# A nanobody against nucleoid-associated protein DCR97_07905

The target is the bacterial nucleoid-associated protein DCR97_07905.

Target sequence: MPKGFGQILNQAKKMQERMQKLQEEMGEKTVEAQSGGGMVTCVVNGKQEIVSLSISNEVWEERDKELIEDLIIAAINEGLNKSKDLFQDELSKITGGMQLPFGL

Starting nanobody, numbered sequentially rather than by an antibody scheme: QGQLVESGGGLVQPGGSLRLSCADAGSTSSTSYMGWYRQAPGKERELVARINPEGKPKYADFVKGRFTISRDNAKSTLYLQMNSLKPEDTAMYYCAKIDVFPSSEEWTYWGQGTRVTVSA

Co-folded model of the target and the binder:
């Protein structure tokens, strides 16, 4: 094997290790989202897993199942969007920020 | 931010009927929940009826089939047909527009109210 080939394999291994570490770290990072002026809130981690959901007593006492469900869906979808953005931001650090020069 | 303007309140005898209207001035959107709430003196505001964006109604238990909520999307107007009125229905009636979106600062926007009095 040429020596230059061994260096390429080492760089690929290091990138793989960075990507694996990113995957593990994303489960520990969180974002918060809300709907209805904060009446429903949720926390989502960087792996798009819902960590918590909170419904205010004010909305709960409305006793309107459909309204509460719509508030929950709105908060969760916002949280999932923020989680996706969080992952993309962290990924750009591994790729050297390449998207900023081209997507601005 | 449309303005909500209620009308149709008044004095009526027990067993009578009234039709409340709520114009959503300055708005062409019909994608919100809307509802009627009422507040008697010394009591907390309570839900009377709500209608979802698809036109499906929900009523408080005390309505017991006496009131009908409806919406005319072309006129941006919410209605409450109140039949078989009782003295217990005496209250200020408020139109409400309910915002479920993430960007909202408040979840409910209120009108000024219209007075309904039911007395012999």
């Amino acid at each position: 094997m040429p020596k230059g080939f061994g260096q390429i394999l080492n760089q690929a291994k290091k990138m793989q290790e960075r990507m694996q570490k990113l995957q593990e770290e994303m489960g520990e990072k969180t974002v918060e989202a809300q709907s209805g002026g904060g009446m429903v809130t949720c926390v989502v981690n960087g792996k798009q897993e819902i960590v918590s959901l909170s419904i205010s007593n004010e909305v709960w006492e409305e006793r309107d199942k459909e309204l509460i469900e719509d508030l929950i869906i709105a908060a969760i979808n916002e949280g999932l969007n923020k989680s996706k953005d969080l992952f993309q931001d962290e990924l750009s650090k591994i790729t050297g920020g390449m998207q900023l020069p081209f997507g601005l | 931010q449309g303005q909500l303007v209620e009308s149709g309140g008044g004095l009526v005898q027990p067993g009578g009927s009234l039709r409340l209207s709520c114009a959503d001035a300055g708005s062409t959107s019909s994608t919100s929940y809307m509802g009627w709430y009422r507040q008697a003196p010394g009591k907390e505001r309570e839900l009377v009826a709500r209608i979802n964006p698809e036109g499906k109604p929900k009523y408080a238990d005390f309505v017991k089939g006496r009131f009908t909520i409806s919406r005319d999307n072309a006129k941006s107007t919410l209605y409450l047909q109140m039949n078989s009125l009782k003295p217990e229905d005496t209250a200020m009636y408020y139109c409400a527009k309910i915002d479920v979106f993430p960007s909202s600062e408040e979840w409910t926007y209120w009108g000024q109210g219209t007075r309904v009095t039911v007395s012999a």

All structures and binding outcomes here are computed predictions, and none has been measured.

## CDR2 and CDR3 at the acidic patch

The first variant changes R to N at position 50 in CDR2, where arginine forms salt bridges with target E62 and D64. Predicted binding is reduced. No reliable pose emerges, but losing a positive charge between two carboxylates is a likely cause.

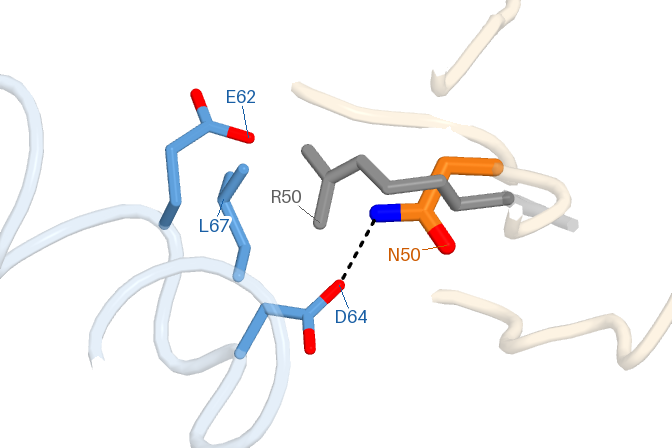
R to N at position 50, with the old side chain gray, the new one orange, and target E62, D64 and L67 blue. These views use one predicted model apiece and draw its polar contacts as dashes; the discussion ignores those that don't recur across predictions.

In CDR3, T to R at position 108 replaces a threonine with no lasting target contact. The modelled interface improves, and this variant becomes the working design. The arginine pairs with target E58 and E62, plausibly benefiting from their negative charge.

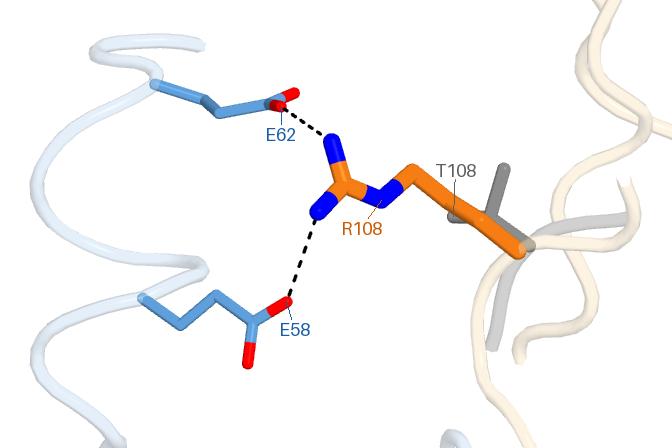
T to R at position 108, with target E58 and E62.

## CDR1 against the target helix

Y to D at position 33 removes a ring that rests on target L67 and D70 and hydrogen-bonds to D70 and the E66 backbone. The variant comes out far behind in the prediction. Aspartate puts a negative charge beside D70, and several polar contacts elsewhere disappear. Repulsion and lost packing probably both contribute.

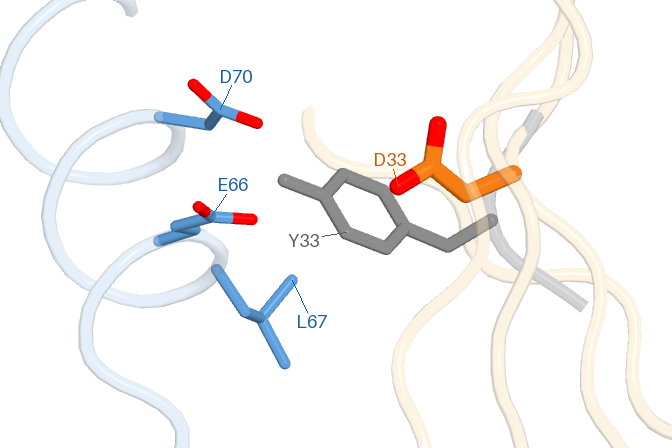
Y to D at position 33, with target E66, L67 and D70.

## CDR3 along the glycine loop and acidic patch

Binder F101 makes a main-chain hydrogen bond with target G36. Changing F to Y at position 101 is predicted to be neutral. The bond persists, as suits a contact made by the backbone, and phenylalanine stays.

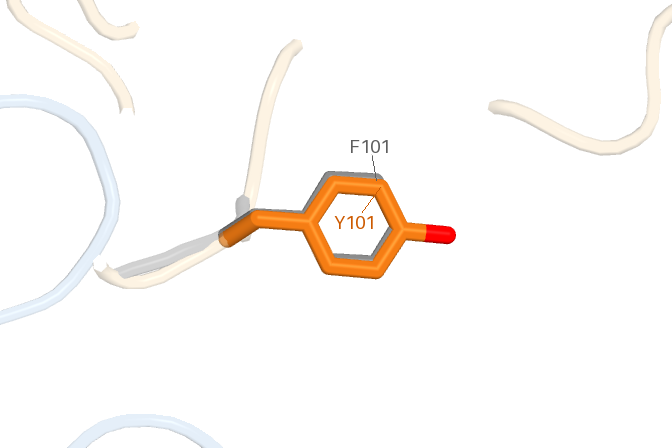
F to Y at position 101, with no target residue near enough to draw.

R to G at position 108 takes away the side chain that pairs with target E58 and E62. The modelled interface deteriorates. Both salt bridges go, along with hydrogen bonds from binder F101, S104 and W107, suggesting that glycine loosens the wider loop.

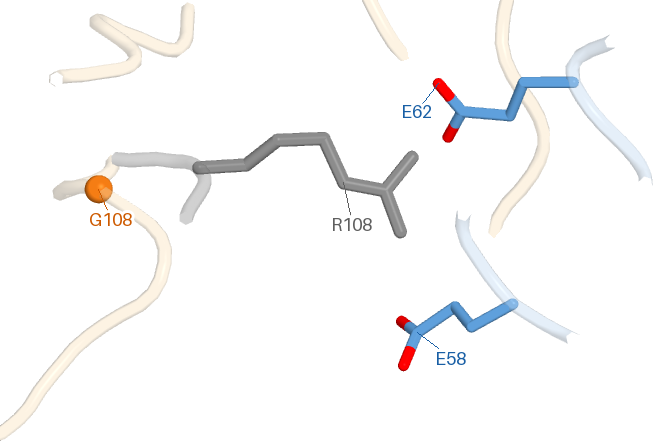
R to G at position 108, with target E58 and E62.

The next variant combines S to A at position 104 with R to I at position 108. The serine hydrogen-bonds to the backbone of target G37, while the arginine bridges to target E58 and E62. Predicted binding is improved, and both substitutions enter the working design. Binder A104 lies against target G36 and bonds backbone to backbone with G37, whereas I108 makes no persistent contact. The salt bridges are therefore dispensable here. A closer fit at the glycine loop may explain the gain, though neither substitution can be credited alone.

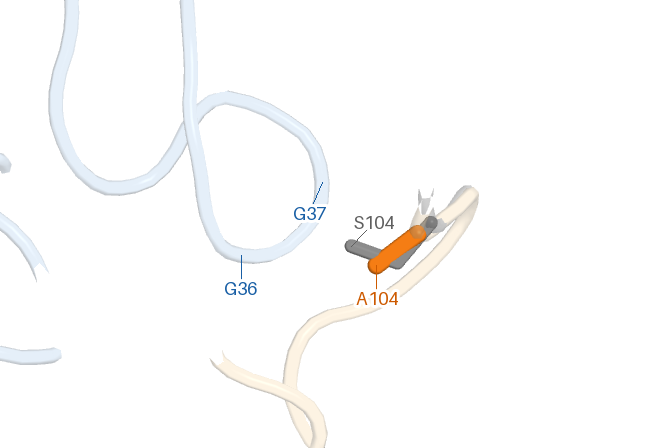
S to A at position 104, with target G36 and G37.

## The helix face and its surroundings

N to R at position 52 in CDR2 replaces a hydrogen-bond partner of target E66. Predicted binding is essentially unchanged, so asparagine stays. Arginine forms a salt bridge with target D70, perhaps offset by the lost bond and by binder I98 leaving target L67.

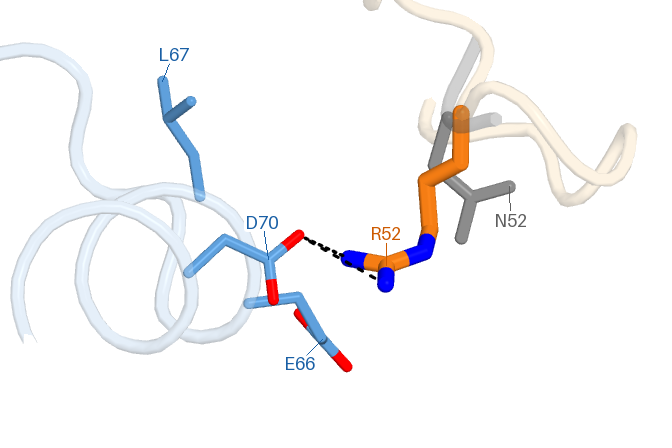
N to R at position 52, with target E66, L67 and D70.

Y to W at position 33 comes together with E to G at position 105. The tyrosine engages target E66, L67 and D70, while the CDR3 glutamate only grazes target G37. The pair is predicted to weaken binding. Tryptophan keeps the helix packing and the D70 bond but loses the backbone bonds, and glycine still grazes G37. Binder Y37, N52 and I98 also lose contacts. Either the larger ring or a more flexible CDR3 could be responsible.

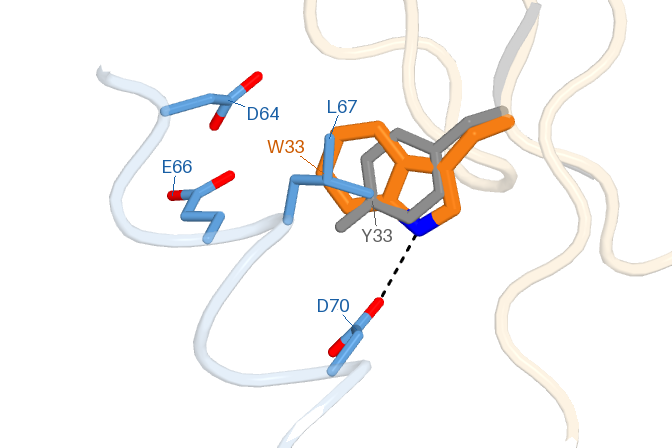
Y to W at position 33, with target D64, E66, L67 and D70.

R to Y at position 50 exchanges the partner of target E62 and D64 for an aromatic residue. Predicted binding is sharply reduced, and the complex cannot be placed with confidence. As with asparagine, the likely problem is the missing charge, for which bulk appears to be no substitute.

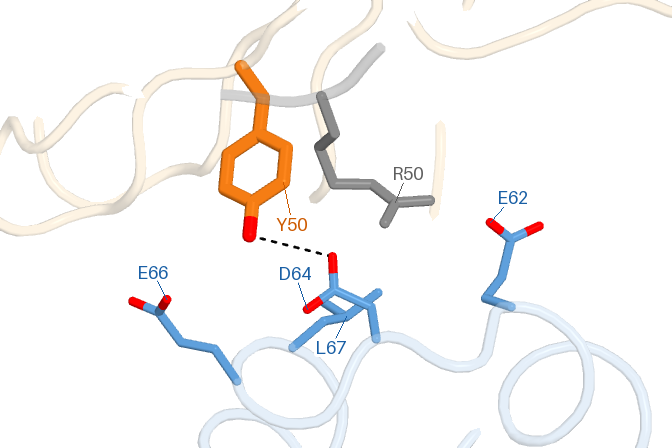
R to Y at position 50, with target E62, D64, E66 and L67.

## The packing surface of CDR3

Another variant joins E to Y at position 106 with W to L at position 107. The glutamate brushes target G36 and G37; the tryptophan lies against target G36, M39, E58, V59 and E62 and hydrogen-bonds to E58. The pair comes out level in the prediction and is not kept. Tyrosine remains peripheral, while leucine contacts target G36, M39 and L71. This hydrophobic packing may make up for the lost indole contacts.

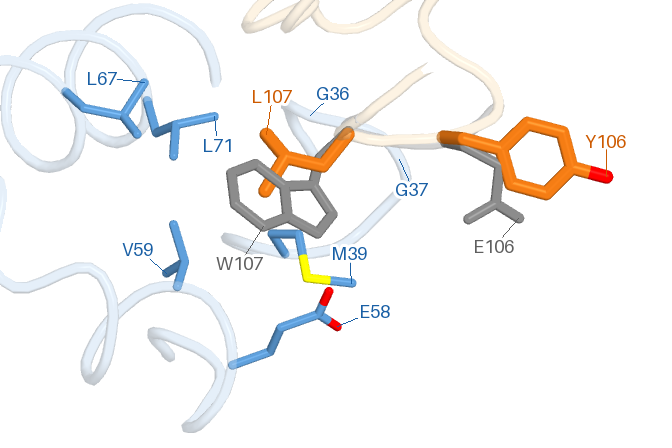
E to Y at position 106 and W to L at position 107, with target residues including G36, G37, M39, E58 and L71.

Binder P102 sits against A74 and E78 on the target helix. With P to S at position 102, the modelled interface deteriorates greatly. Serine instead makes main-chain bonds with target G36 and G37, while binder Y37 and I98 lose their contacts. Proline probably supplies both packing and a loop shape that the new bonds cannot replace.

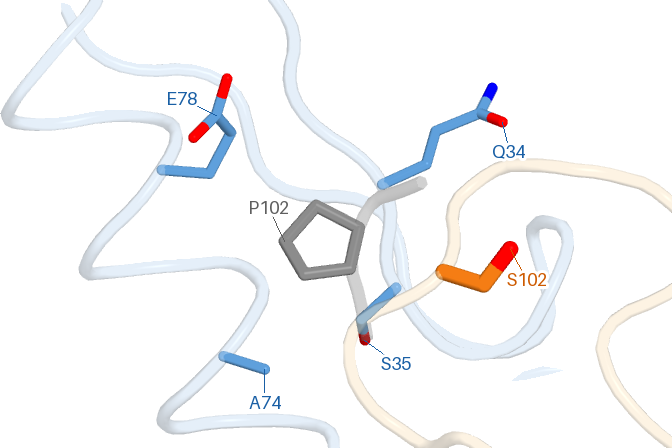
P to S at position 102, with target Q34, S35, A74 and E78.

A to L at position 104 is paired with E to N at position 106. The alanine fits against target G36 and bonds to G37, both of which the glutamate only skims. The combination is predicted to be strongly deleterious. Leucine scarcely reaches G37, and asparagine has no stable contact. Leucine may be too large for this close backbone approach, although its effect is not isolated.

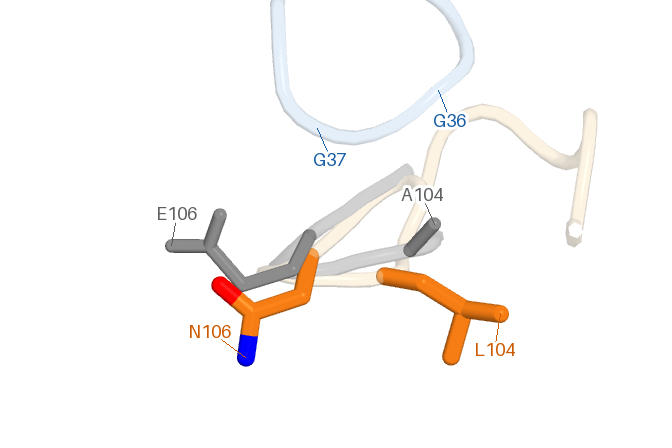
A to L at position 104 and E to N at position 106, with target G36 and G37.

## Side-chain and backbone contacts across the CDRs

Y to A at position 33 and R to Y at position 50 together replace the ring on target L67 and D70 and the charge beside target E62 and D64. The variant falls far behind in the prediction and has no dependable pose. Tyrosine at position 50 is already very costly alone, so the alanine's share is unknown.

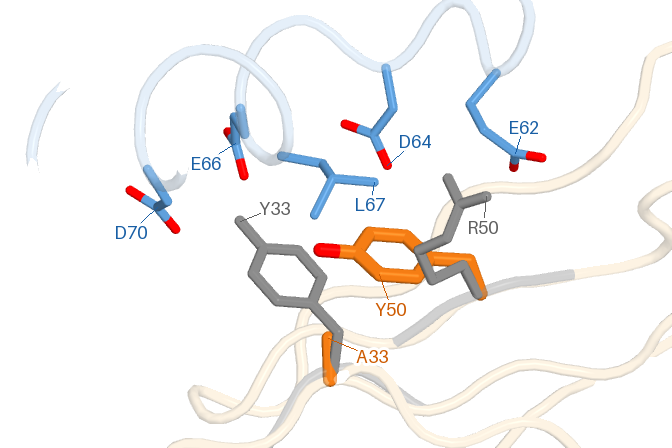
Y to A at position 33 and R to Y at position 50, laid onto the working design's pose, with target E62, D64, E66, L67 and D70.

F to S at position 101 removes the ring from a residue whose backbone bonds to target G36. The substitution is predicted to strengthen binding and joins the working design. Serine makes the same bond, so the contacts do not explain the gain.

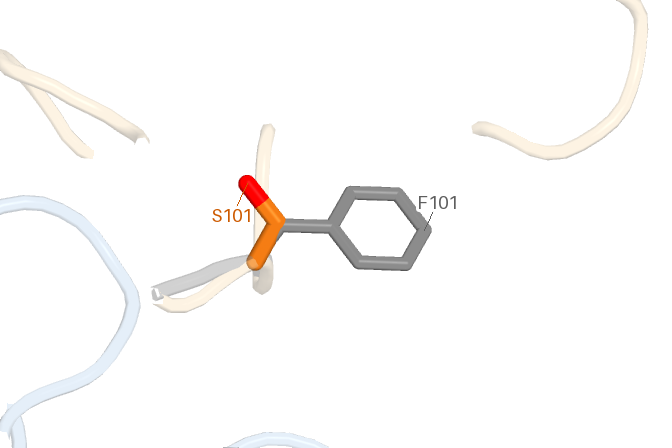
F to S at position 101, with no target residue near enough to draw.

Y to F at position 33 deletes the hydroxyl from a residue that hydrogen-bonds to target E66 and D70. The predicted effect is neutral, and tyrosine stays. Phenylalanine lies against target E66, L67 and D70, and binder V100 gains a backbone bond to target G36. The ring seems to matter more than its hydroxyl.

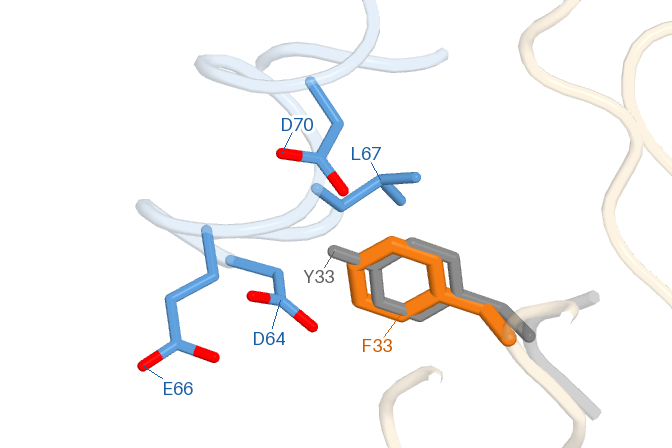
Y to F at position 33, with target D64, E66, L67 and D70.

Y to W at position 33, now alone, enlarges the ring facing those same target residues. Predicted binding is about the same, and the substitution is not adopted. Tryptophan covers all three and bonds to D70, while binder N52 loses its bond to E66. This tolerance points to glycine at position 105 as the liability in the earlier pair, although position 101 has changed since.

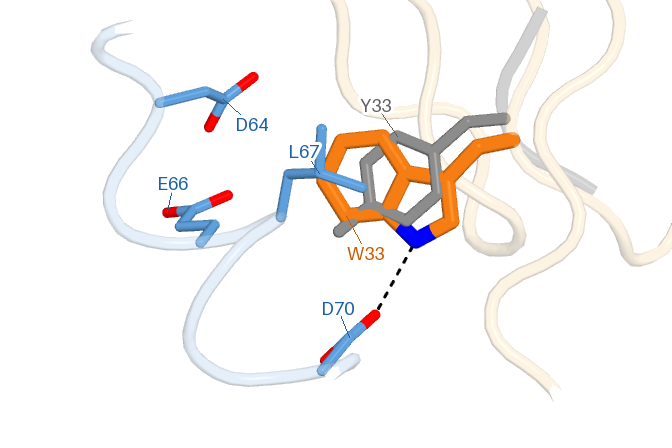
Y to W at position 33, with target D64, E66, L67 and D70.

## The rim of the interface

K to R at position 58 in CDR2 alters a residue that leans on target D64. The modelled interface neither improves nor deteriorates, and lysine stays. Arginine adds a salt bridge to D64 and a bond to the backbone of target R63, gains that the cost of shedding water may cancel.

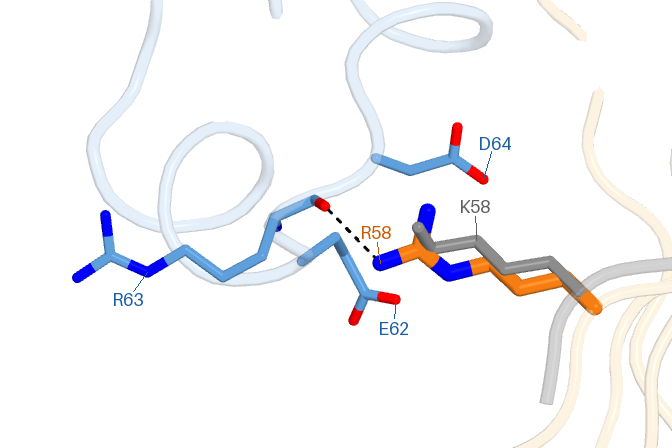
K to R at position 58, with target E62, R63 and D64.

E to S at position 105 shortens a CDR3 side chain in marginal contact with target G37. It is predicted to be neutral and is not carried forward. Serine is equally marginal, suggesting that the charge here matters little.

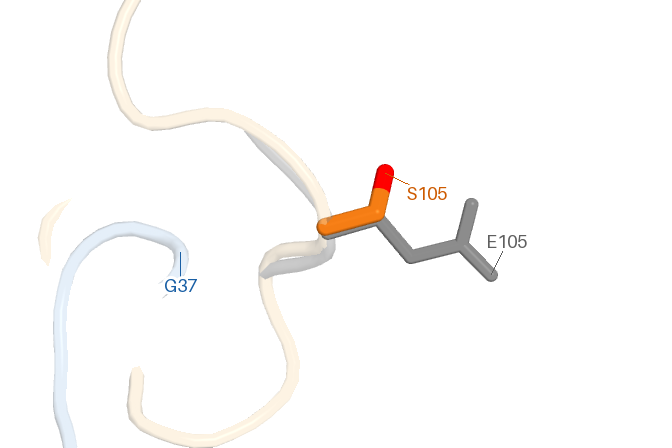
E to S at position 105, with target G37.

## The interface as a whole

The best design carries F to S at position 101, S to A at position 104 and T to I at position 108. It comes out far ahead of the start in the prediction, with a confidently modelled interface.

Final sequence: QGQLVESGGGLVQPGGSLRLSCADAGSTSSTSYMGWYRQAPGKERELVARINPEGKPKYADFVKGRFTISRDNAKSTLYLQMNSLKPEDTAMYYCAKIDVSPSAEEWIYWGQGTRVTVSA

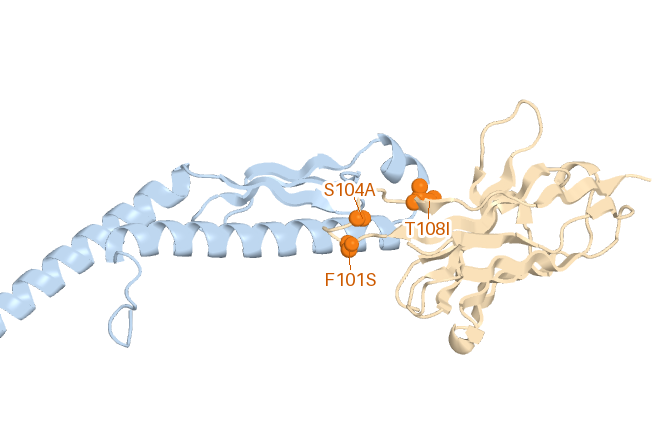
The final complex, with the target pale blue, the binder pale orange and side chains that differ from the start as orange spheres.

The predictions favor a binder that meets the target's acidic patch with arginine at position 50, supported by framework Y37 on target E62. They favor an aromatic ring at position 33 against target L67 and D70, with tyrosine, phenylalanine and tryptophan all serving. Binder I98 and V100 add hydrophobic contacts with target L67 and L71, though neither is varied here.

In CDR3, the preferred arrangement is serine at position 101, proline at 102 against the helix, and a small alanine at 104 against the glycine loop, accompanied by isoleucine at 108. Position 107 suits a hydrophobic side chain on target M39, either tryptophan or, alongside Y106, leucine.

The predictions disfavor losing the charge at position 50, placing aspartate at 33, trading proline for serine at 102 and putting glycine at 108. Bulk at 104 and glycine at 105 are also suspect. Although the target surface is acidic, extra salt bridges do not reliably improve predicted binding, and the fit of CDR3 appears to count for more.